Sequence edits in a minibinder against an Actinomadura PKD domain-containing protein

The target is a PKD domain-containing protein from Actinomadura, possibly a single domain of it, with the sequence: MFVTPPPKTPTADVVAMAWASFELPAPSPHTNPSGRSWVALPTYLWVDPSGWRPLRARAAVDGQTVTMTGTPRRVEWSLGDGAVGCDGPGTPYRPGGPPSNCSYAYRRSGSYTVTATAYYSVSWTCEGACDARGGTYGTFPVSASTSLTVQEIQTRTTG

The starting binder is a 63-residue miniprotein with the sequence: MKKEIGLLTFYLIDKNGKIVAKVIFEYYDDNIKSPEKAEQGLREYAEKKGLSLRVTRKDKKYQ

Backbone model:
Amino acid sequence: MFVTPPPKTPTADVVAMAWASFELPAPSPHTNPSGRSWVALPTYLWVDPSGWRPLRARAAVDGQTVTMTGTPRRVEWSLGDGAVGCDGPGTPYRPGGPPSNCSYAYRRSGSYTVTATAYYSVSWTCEGACDARGGTYGTFPVSASTSLTVQEIQTRTTG
Amino acid sequence: MKKEIGLLTFYLIDKNGKIVAKVIFEYYDDNIKSPEKAEQGLREYAEKKGLSLRVTRKDKKYQ
């Protein structure tokens, strides 16, 4: 029987320590028009751009340093009347500003819950005495909701 | 106005007082909830492993 050296901490456990500190913020969804829209009117969809940035954590154990990065990639919008996928945070509306890169035109009037689900890609790298140099940890959703009342545009007749 | 990047450093300490892990979490000044959530997550991890947690905060200018 051979005496084996004590096992080092597996890289997966160091990754778990980094993950334990990791918090992915919920998006802050917005529409324009705010709170109300109209059938066939493109409604702008966006999340606060201040939260659209990478997050990092590092864990160091037994000569291993894991750096974990969470990167927001896209927002899926559930609109009640339909759904829209957008590859970024959207474009906040400004008078005279650029056209929206993320919008939806409702087909039916109603009161809707509008839910934005931000998807974060989480990956890690490891330096030192690591079992592996990096990998994908997963893709993780975080959601938040707002309300929107959609009305029909009425054509006025003179008479 | 300057953006600030804060650093939270966590030390996991065994029953003999030995530091067994160091974890660094980066946060931004406009995301003030993240430091509290990061600390809570590591406290739960440390409790599960029978370890003590020590927290040191160090603020850092935007880079």
């Amino acid at each position: 029987m051979f005496v084996t050296p004590p096992p080092k901490t597996p890289t997966a456990d160091v990754v778990a320590m980094a993950w334990a500190s990791f918090e992915l913020p919920a998006p802050s969804p917005h529409t324009n028009p705010s709170g109300r829209s109209w059938v066939a009117l493109p409604t702008y969809l966006w999340v606060d751009p201040s939260g659209w940035r990478p997050l990092r954590a590092r864990a160091a154990v037994d000569g291993q340093t894991v750096t974990m990065t969470g990167t927001p990639r896209r927002v899926e919008w559930s609109l009640g009347d339909g759904a829209v996928g957008c590859d970024g945070p959207g474009t906040p509306y400004r008078p005279g500003g650029p056209p929206s890169n993320c919008s939806y035109a409702y087909r039916r009037s109603g009161s809707y819950t509008v839910t934005a689900t931000a998807y974060y890609s989480v990956s890690w790298t490891c330096e030192g005495a690591c079992d592996a140099r990096g990998g994908t940890y997963g893709t993780f959703p975080v959601s938040a909701s707002t309300s929107l009342t959609v009305q029909e545009i009425q054509t006025r007749t003179t008479g | 106005m300057k953006k600030e990047i804060g650093l939270l450093t966590f030390y996991l300490i065994d029953k003999n007082g030995k530091i067994v892990a160091k974890v660094i979490f980066e946060y931004y000044d406009d995301n003030i909830k993240s430091p509290e959530k990061a600390e809570q997550g590591l406290r739960e991890y440390a409790e599960k492993k029978g370890l003590s947690l020590r927290v040191t905060r160090k603020d850092k200018k935007y880079q």

The site consists of a target strand, a neighboring helix and nearby loops. The binder's second strand pairs with the target strand, with backbone hydrogen bonds from Lys22, Ile24 and Glu26 to target Ala60, Arg58 and Arg56, respectively. The binder's first helix lies against target Met17, Ala20, Ser21 and Glu23, and its Tyr28 rests on target Arg53 in a loop.

All structures, and all gains, losses and neutral outcomes, are estimated by computation rather than measured. Each design is made from and compared with the reference, the best design up to that point. Residues belong to the binder unless identified as the target's.

V23E/D30E is computed to be unfavorable relative to the starting design. In the reference, Val23 on the second strand sits against target Ala59, while loop residue Asp30 only grazes target Ser50 and Arg53. The edited binder cannot be placed reliably, so its contacts are unknown. A carboxylate facing an alanine methyl group is a plausible cost, although the two edits are not separated.

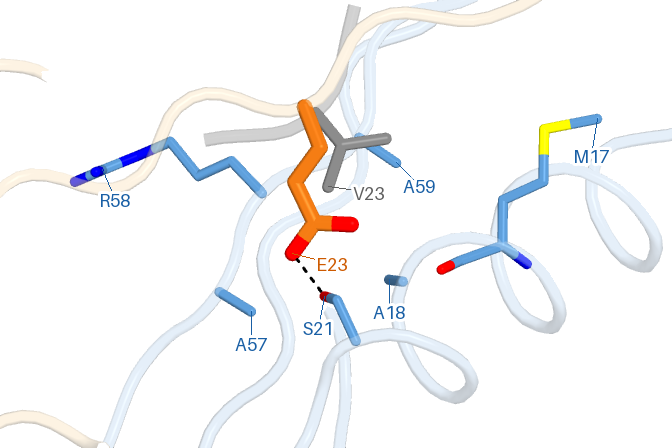
V23E near target Met17, Ser21 and Ala59, with the old side chain in gray, the new one in orange and target residues in blue. In every panel, a dashed line is a polar contact in that particular model; some don't hold up in repeat predictions, and the text doesn't count them.

V20R/I24N, both on the second strand, is also computed to be unfavorable. Val20 lightly contacts target Val61, and Ile24 pairs through its backbone with target Arg58. No dependable complex emerges after the edits. Both remove β-branched side chains, which generally suit strands, so the pairing strand may be less well supported.

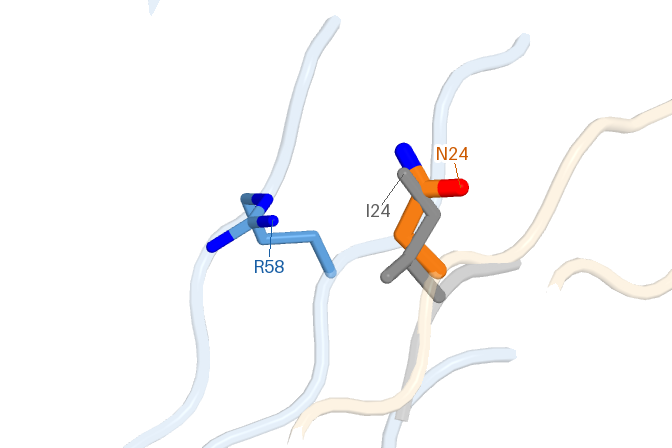
I24N beside target Arg58, with the variant overlaid on the reference pose.

The single edit N31D is computed to be favorable and enters the reference. Asn31 and Asp31 alike only brush target Pro25 from a binder loop, so direct contact does not explain the gain. Elsewhere, Lys3 gains a backbone hydrogen bond to target Arg53, Ile5 settles against the same arginine, and Glu26 adds a hydrogen bond to the backbone of target Arg56. Glu26 loses its salt bridge with target Arg58, and Leu42 its packing against target Ala20. The aspartate may act indirectly, adjusting how this end of the binder sits.

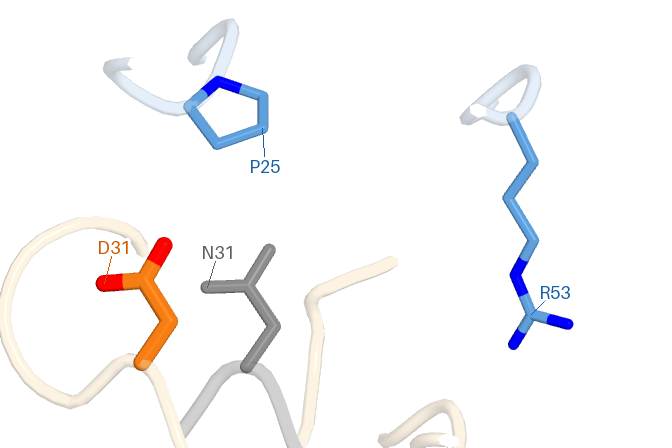
N31D with target Pro25 and Arg53.

For I5D/V20F/G41M, the computed effect is strongly unfavorable. Ile5 on the first strand lies against target Arg53, Val20 skims target Ala60 and Val61, and helix residue Gly41 just reaches target Ala20. The variant's position is uncertain. Aspartate could in principle pair with the arginine, but it removes nonpolar surface, and the other edits add bulk where there may be little room. Any of the three could be responsible.

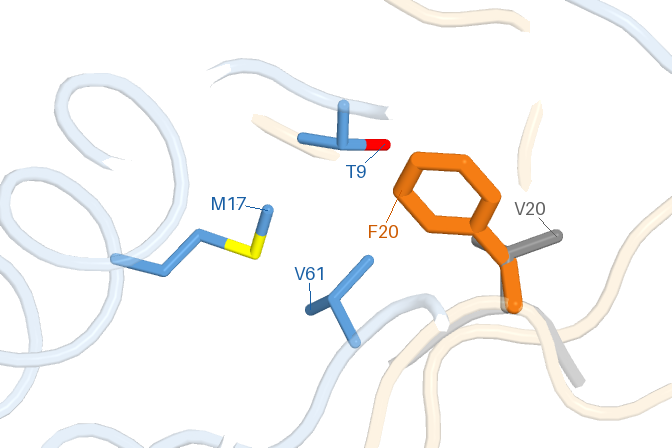
V20F with target Thr9, Met17 and Val61.

L42K/Y45V, in the binder helix, is computed to be strongly unfavorable. In the reference, Leu42 contacts target Ser21 and shares a backbone hydrogen bond with target Ala20, while Tyr45 covers target Ala16, Met17 and Ala20. No reliable arrangement is found for the variant. This face of the target helix is largely nonpolar, so adding a charge while shrinking the aromatic cover probably leaves it poorly matched.

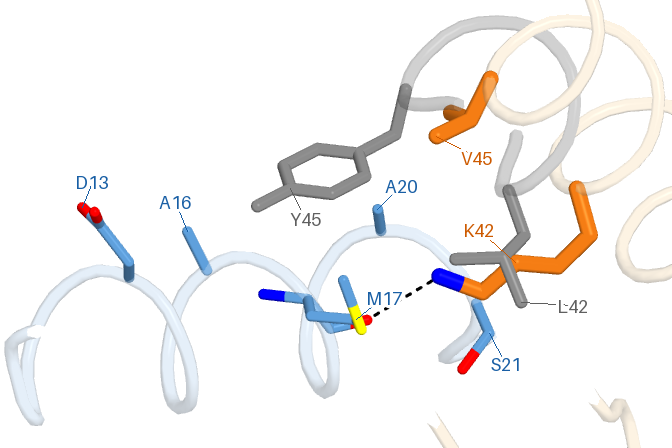
L42K/Y45V facing target Ala16, Met17, Ala20 and Ser21.

K2L/S34T is computed to be favorable, and both edits are carried forward. Lys2 has no persistent partner, whereas Leu2 lies against target Arg53. In the helix, Thr34 makes firm contact with target Glu23, which Ser34 only grazes. Lys3 gains a backbone hydrogen bond with target Ser50, and Tyr28 loses a hydrogen bond to the backbone of target Arg53. Replacing a positive charge near an arginine with hydrocarbon may help, as may threonine's extra methyl group, but their shares are unknown.

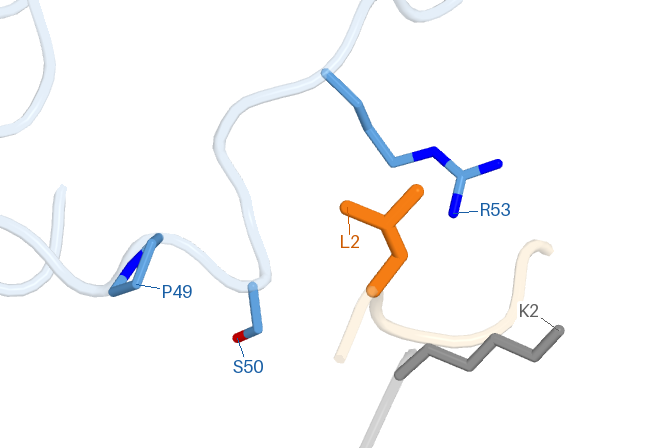
K2L beside target Pro49, Ser50 and Arg53.

Two tryptophans, V23W/E26W, give a design computed to be strongly unfavorable. Val23 fits against target Met17 and Ala59, and Glu26 holds target Arg56 through hydrogen bonds, packing and a salt bridge. The new contacts cannot be assigned with confidence. An indole may be too large for the space at position 23, and at position 26 it cannot supply the negative charge.

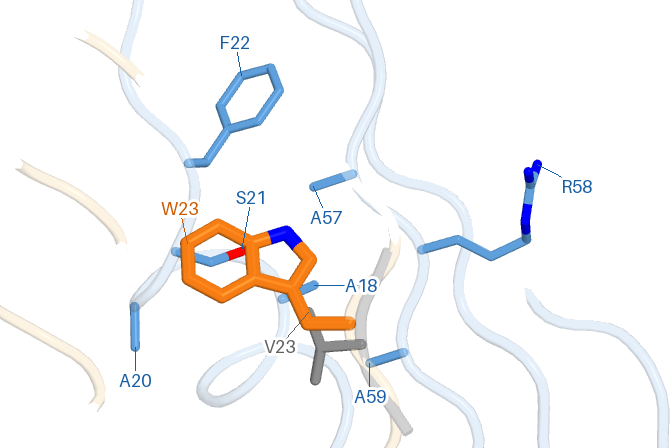
V23W overlaid on the reference pose, near target Ser21, Phe22, Ala57 and Ala59.

L2W/K22M/A38R is likewise computed to be strongly unfavorable. Before the edits, Leu2 contacts target Arg53, Lys22 pairs with target Ala60, and Ala38 sits against target Ser21; afterward the binder has no well-defined placement. Methionine could keep the backbone bond at position 22, so crowding by Arg38 or Trp2 seems a likelier cause, although neither is tested alone.

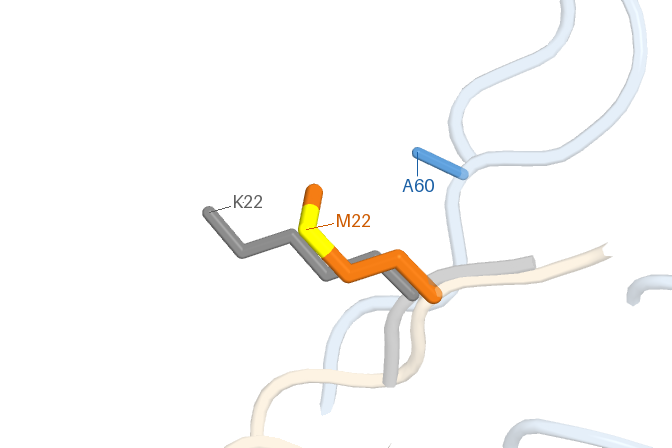
K22M opposite target Ala60.

The computed outcome of M1Y/L2N/E26L is strongly unfavorable. Met1 is only marginally in contact with target Ser50, but Leu2 rests on target Arg53 and Glu26 forms the salt bridge with target Arg56. The modelled complex is too uncertain to interpret. Asparagine offers less nonpolar surface than Leu2 and leucine lacks the charge of Glu26, so contacts with both arginines may suffer.

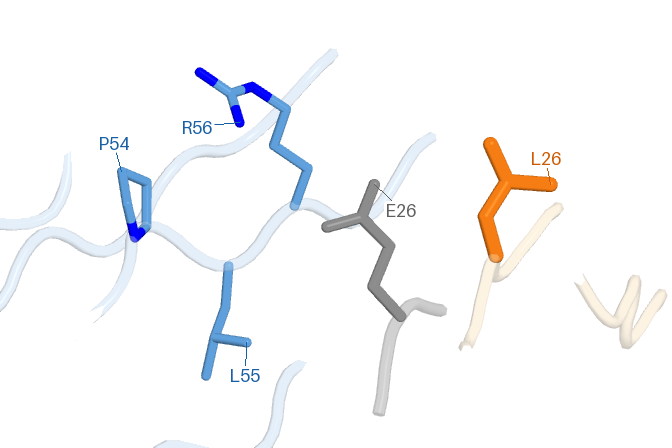
E26L with target Pro54, Leu55 and Arg56.

E26Q/K37E is computed to be strongly unfavorable as well. The reference has Glu26 on target Arg56 and Lys37 on target Glu23, each facing an opposite charge, while the variant has no trustworthy pose. Glutamine keeps the shape of glutamate without its charge, and Glu37 would put one acid beside another. Lost charge complementarity at either position is a reasonable explanation.

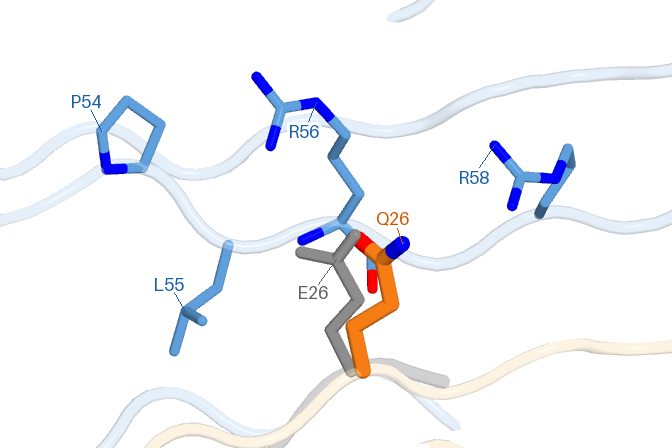
E26Q overlaid on the reference pose, near target Arg56 and Arg58.

M1Q/I5L is computed to be favorable and becomes the reference. Gln1 brushes target Ser50 as Met1 does, and Leu5 keeps the contact of Ile5 with target Arg53. Nearby, Leu2 extends its packing to target Ser50, while Lys3 loses its backbone hydrogen bond to target Arg53. The N-terminus may fit the target loop better, but the contacts give no clear reason for the gain.

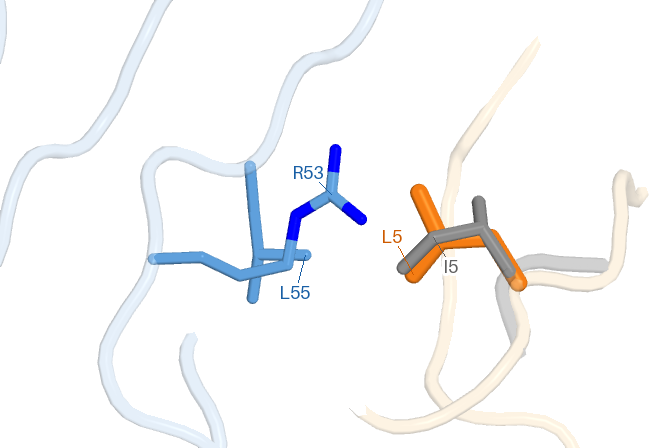
I5L beside target Arg53 and Leu55.

On the second strand, I24S/F25A is computed to be unfavorable. Ser24 retains the backbone pairing of Ile24 with target Arg58. Phe25, however, lies against target Phe22 and Glu23, whereas Ala25 contacts only target Ser21. Ala21 also loses contact with target Met17, and Ala38 with target Glu23, although Lys3 regains its bond to target Arg53. Removal of the aromatic ring is the more likely cost.

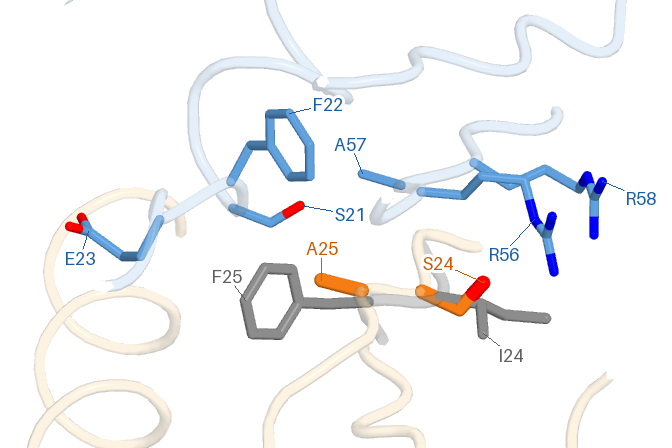
I24S/F25A with target Ser21, Phe22, Glu23 and Arg58.

I24S/A38S/L42M is computed to be favorable, and all three edits pass into the reference. Ser24 again preserves the pairing with target Arg58. Where Ala38 rests against target Glu23, Ser38 forms a hydrogen bond to the backbone of target Ser21. Met42 lies across target Ala20 and Ser21, replacing the backbone bond of Leu42 to that alanine with packing. Phe10 and Phe25 also close in on target Ser21. A small hydroxyl-bearing residue and a flexible nonpolar one may together improve the fit around this serine, though no single edit can be credited.

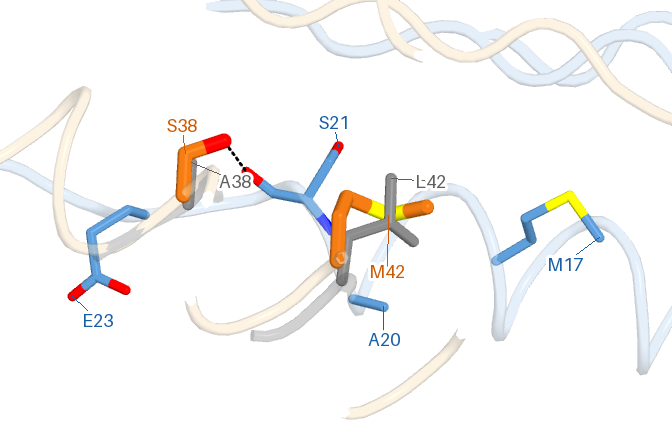
A38S/L42M facing target Met17, Ala20, Ser21 and Glu23.

I32E/K58D/K60N is computed to be roughly neutral and is not retained. These positions, in the helix, third strand and a loop, respectively, have no lasting contact with the target before or after. Their location outside the interface probably explains why a sizeable shift toward negative charge is tolerated.

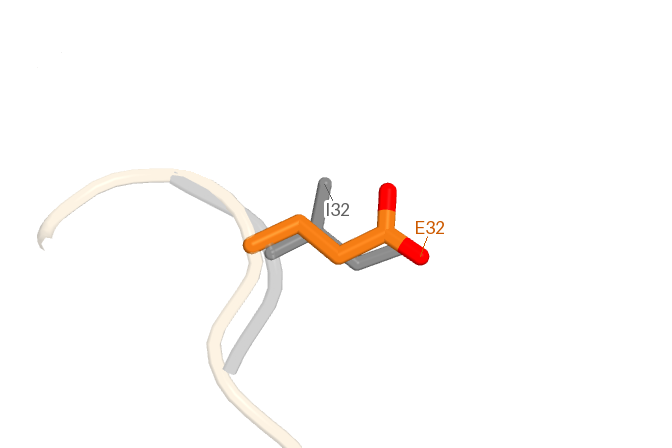
I32E, with no target residue near enough to be drawn.

With F25A/Y28P, the computed effect is unfavorable. Ala25 keeps contact with target Ser21 but gives up target Phe22 and Glu23. Tyr28 spans target Pro25, Gly51, Arg53 and Leu55 and forms a hydrogen bond to that glycine's backbone, while Pro28 retains only target Pro25. Leu2 and Lys3 also lose their packing and backbone bond, respectively, with target Ser50. Both designs containing F25A fall behind, which suggests that its ring matters, although losing the tyrosine could matter as much here.

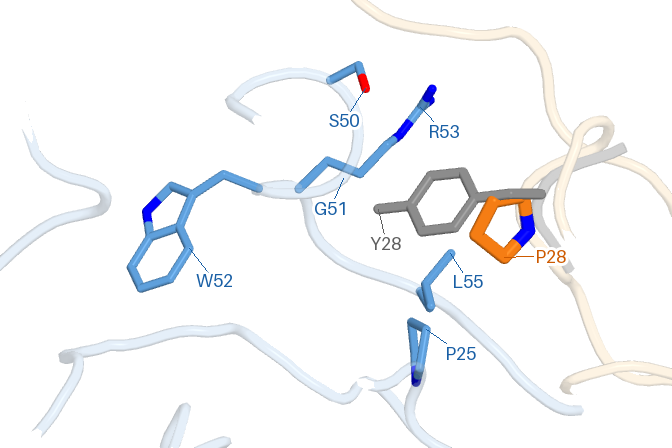
Y28P among target Pro25, Gly51, Arg53 and Leu55.

L2I/F10K is computed to be strongly unfavorable. Ile2 keeps the contact of Leu2 with target Arg53 but not with target Ser50. On the first strand, Phe10 presses against target Ser21, which Lys10 scarcely reaches, and Phe25 gains contact with target Ala57. These changes are modest for so large an effect. A charge in place of an aromatic ring may disturb packing within the binder as well as at the interface, but L2I could also contribute.

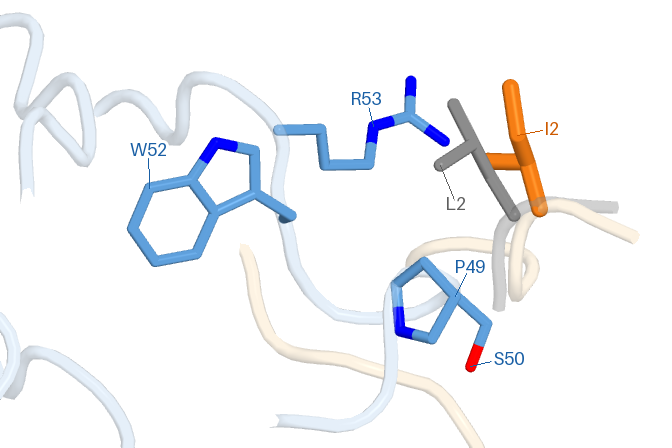
L2I near target Ser50, Trp52 and Arg53.

The best design overall is the one produced by I24S/A38S/L42M. It carries M1Q/K2L/I5L/I24S/N31D/S34T/A38S/L42M, is computed to be far more favorable than the start, and has a confidently predicted interface.

Its sequence is: QLKELGLLTFYLIDKNGKIVAKVSFEYYDDDIKTPEKSEQGMREYAEKKGLSLRVTRKDKKYQ

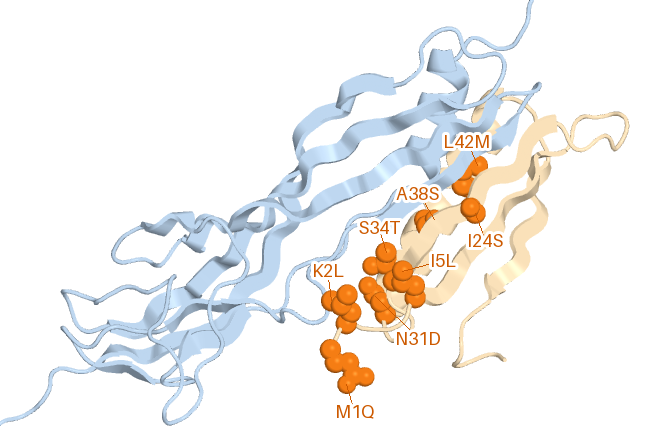
The whole final complex, with the target in pale blue, the binder in pale orange and side chains that differ from the start as orange spheres.

The predictions favor a binder that pairs its backbone at positions 22, 24 and 26 with target Ala60, Arg58 and Arg56. Position 24 keeps this pairing as either isoleucine or serine, while position 26 appears best as glutamate, which adds a salt bridge. Around target Met17, Ala20 and Ser21, they favor nonpolar or aromatic side chains at Phe10, Leu12, Ala21, Val23, Phe25, Met42 and Tyr45, with a small hydrogen-bonding residue at Ser38. Thr34 and Lys37 meet target Glu23. The target loop from Ser50 to Arg53 is best served by Leu2, Leu5, the Lys3 backbone and the Tyr28 ring, with Asp31 apparently helping indirectly.

Because every unfavorable design combines edits, the features to avoid are inferred. They are new charges at packing positions 5, 10, 23 and 42, bulky replacements at 2, 23 and 38, loss of the rings at 25, 28 and 45, and removal or reversal of the charges at 26 and 37.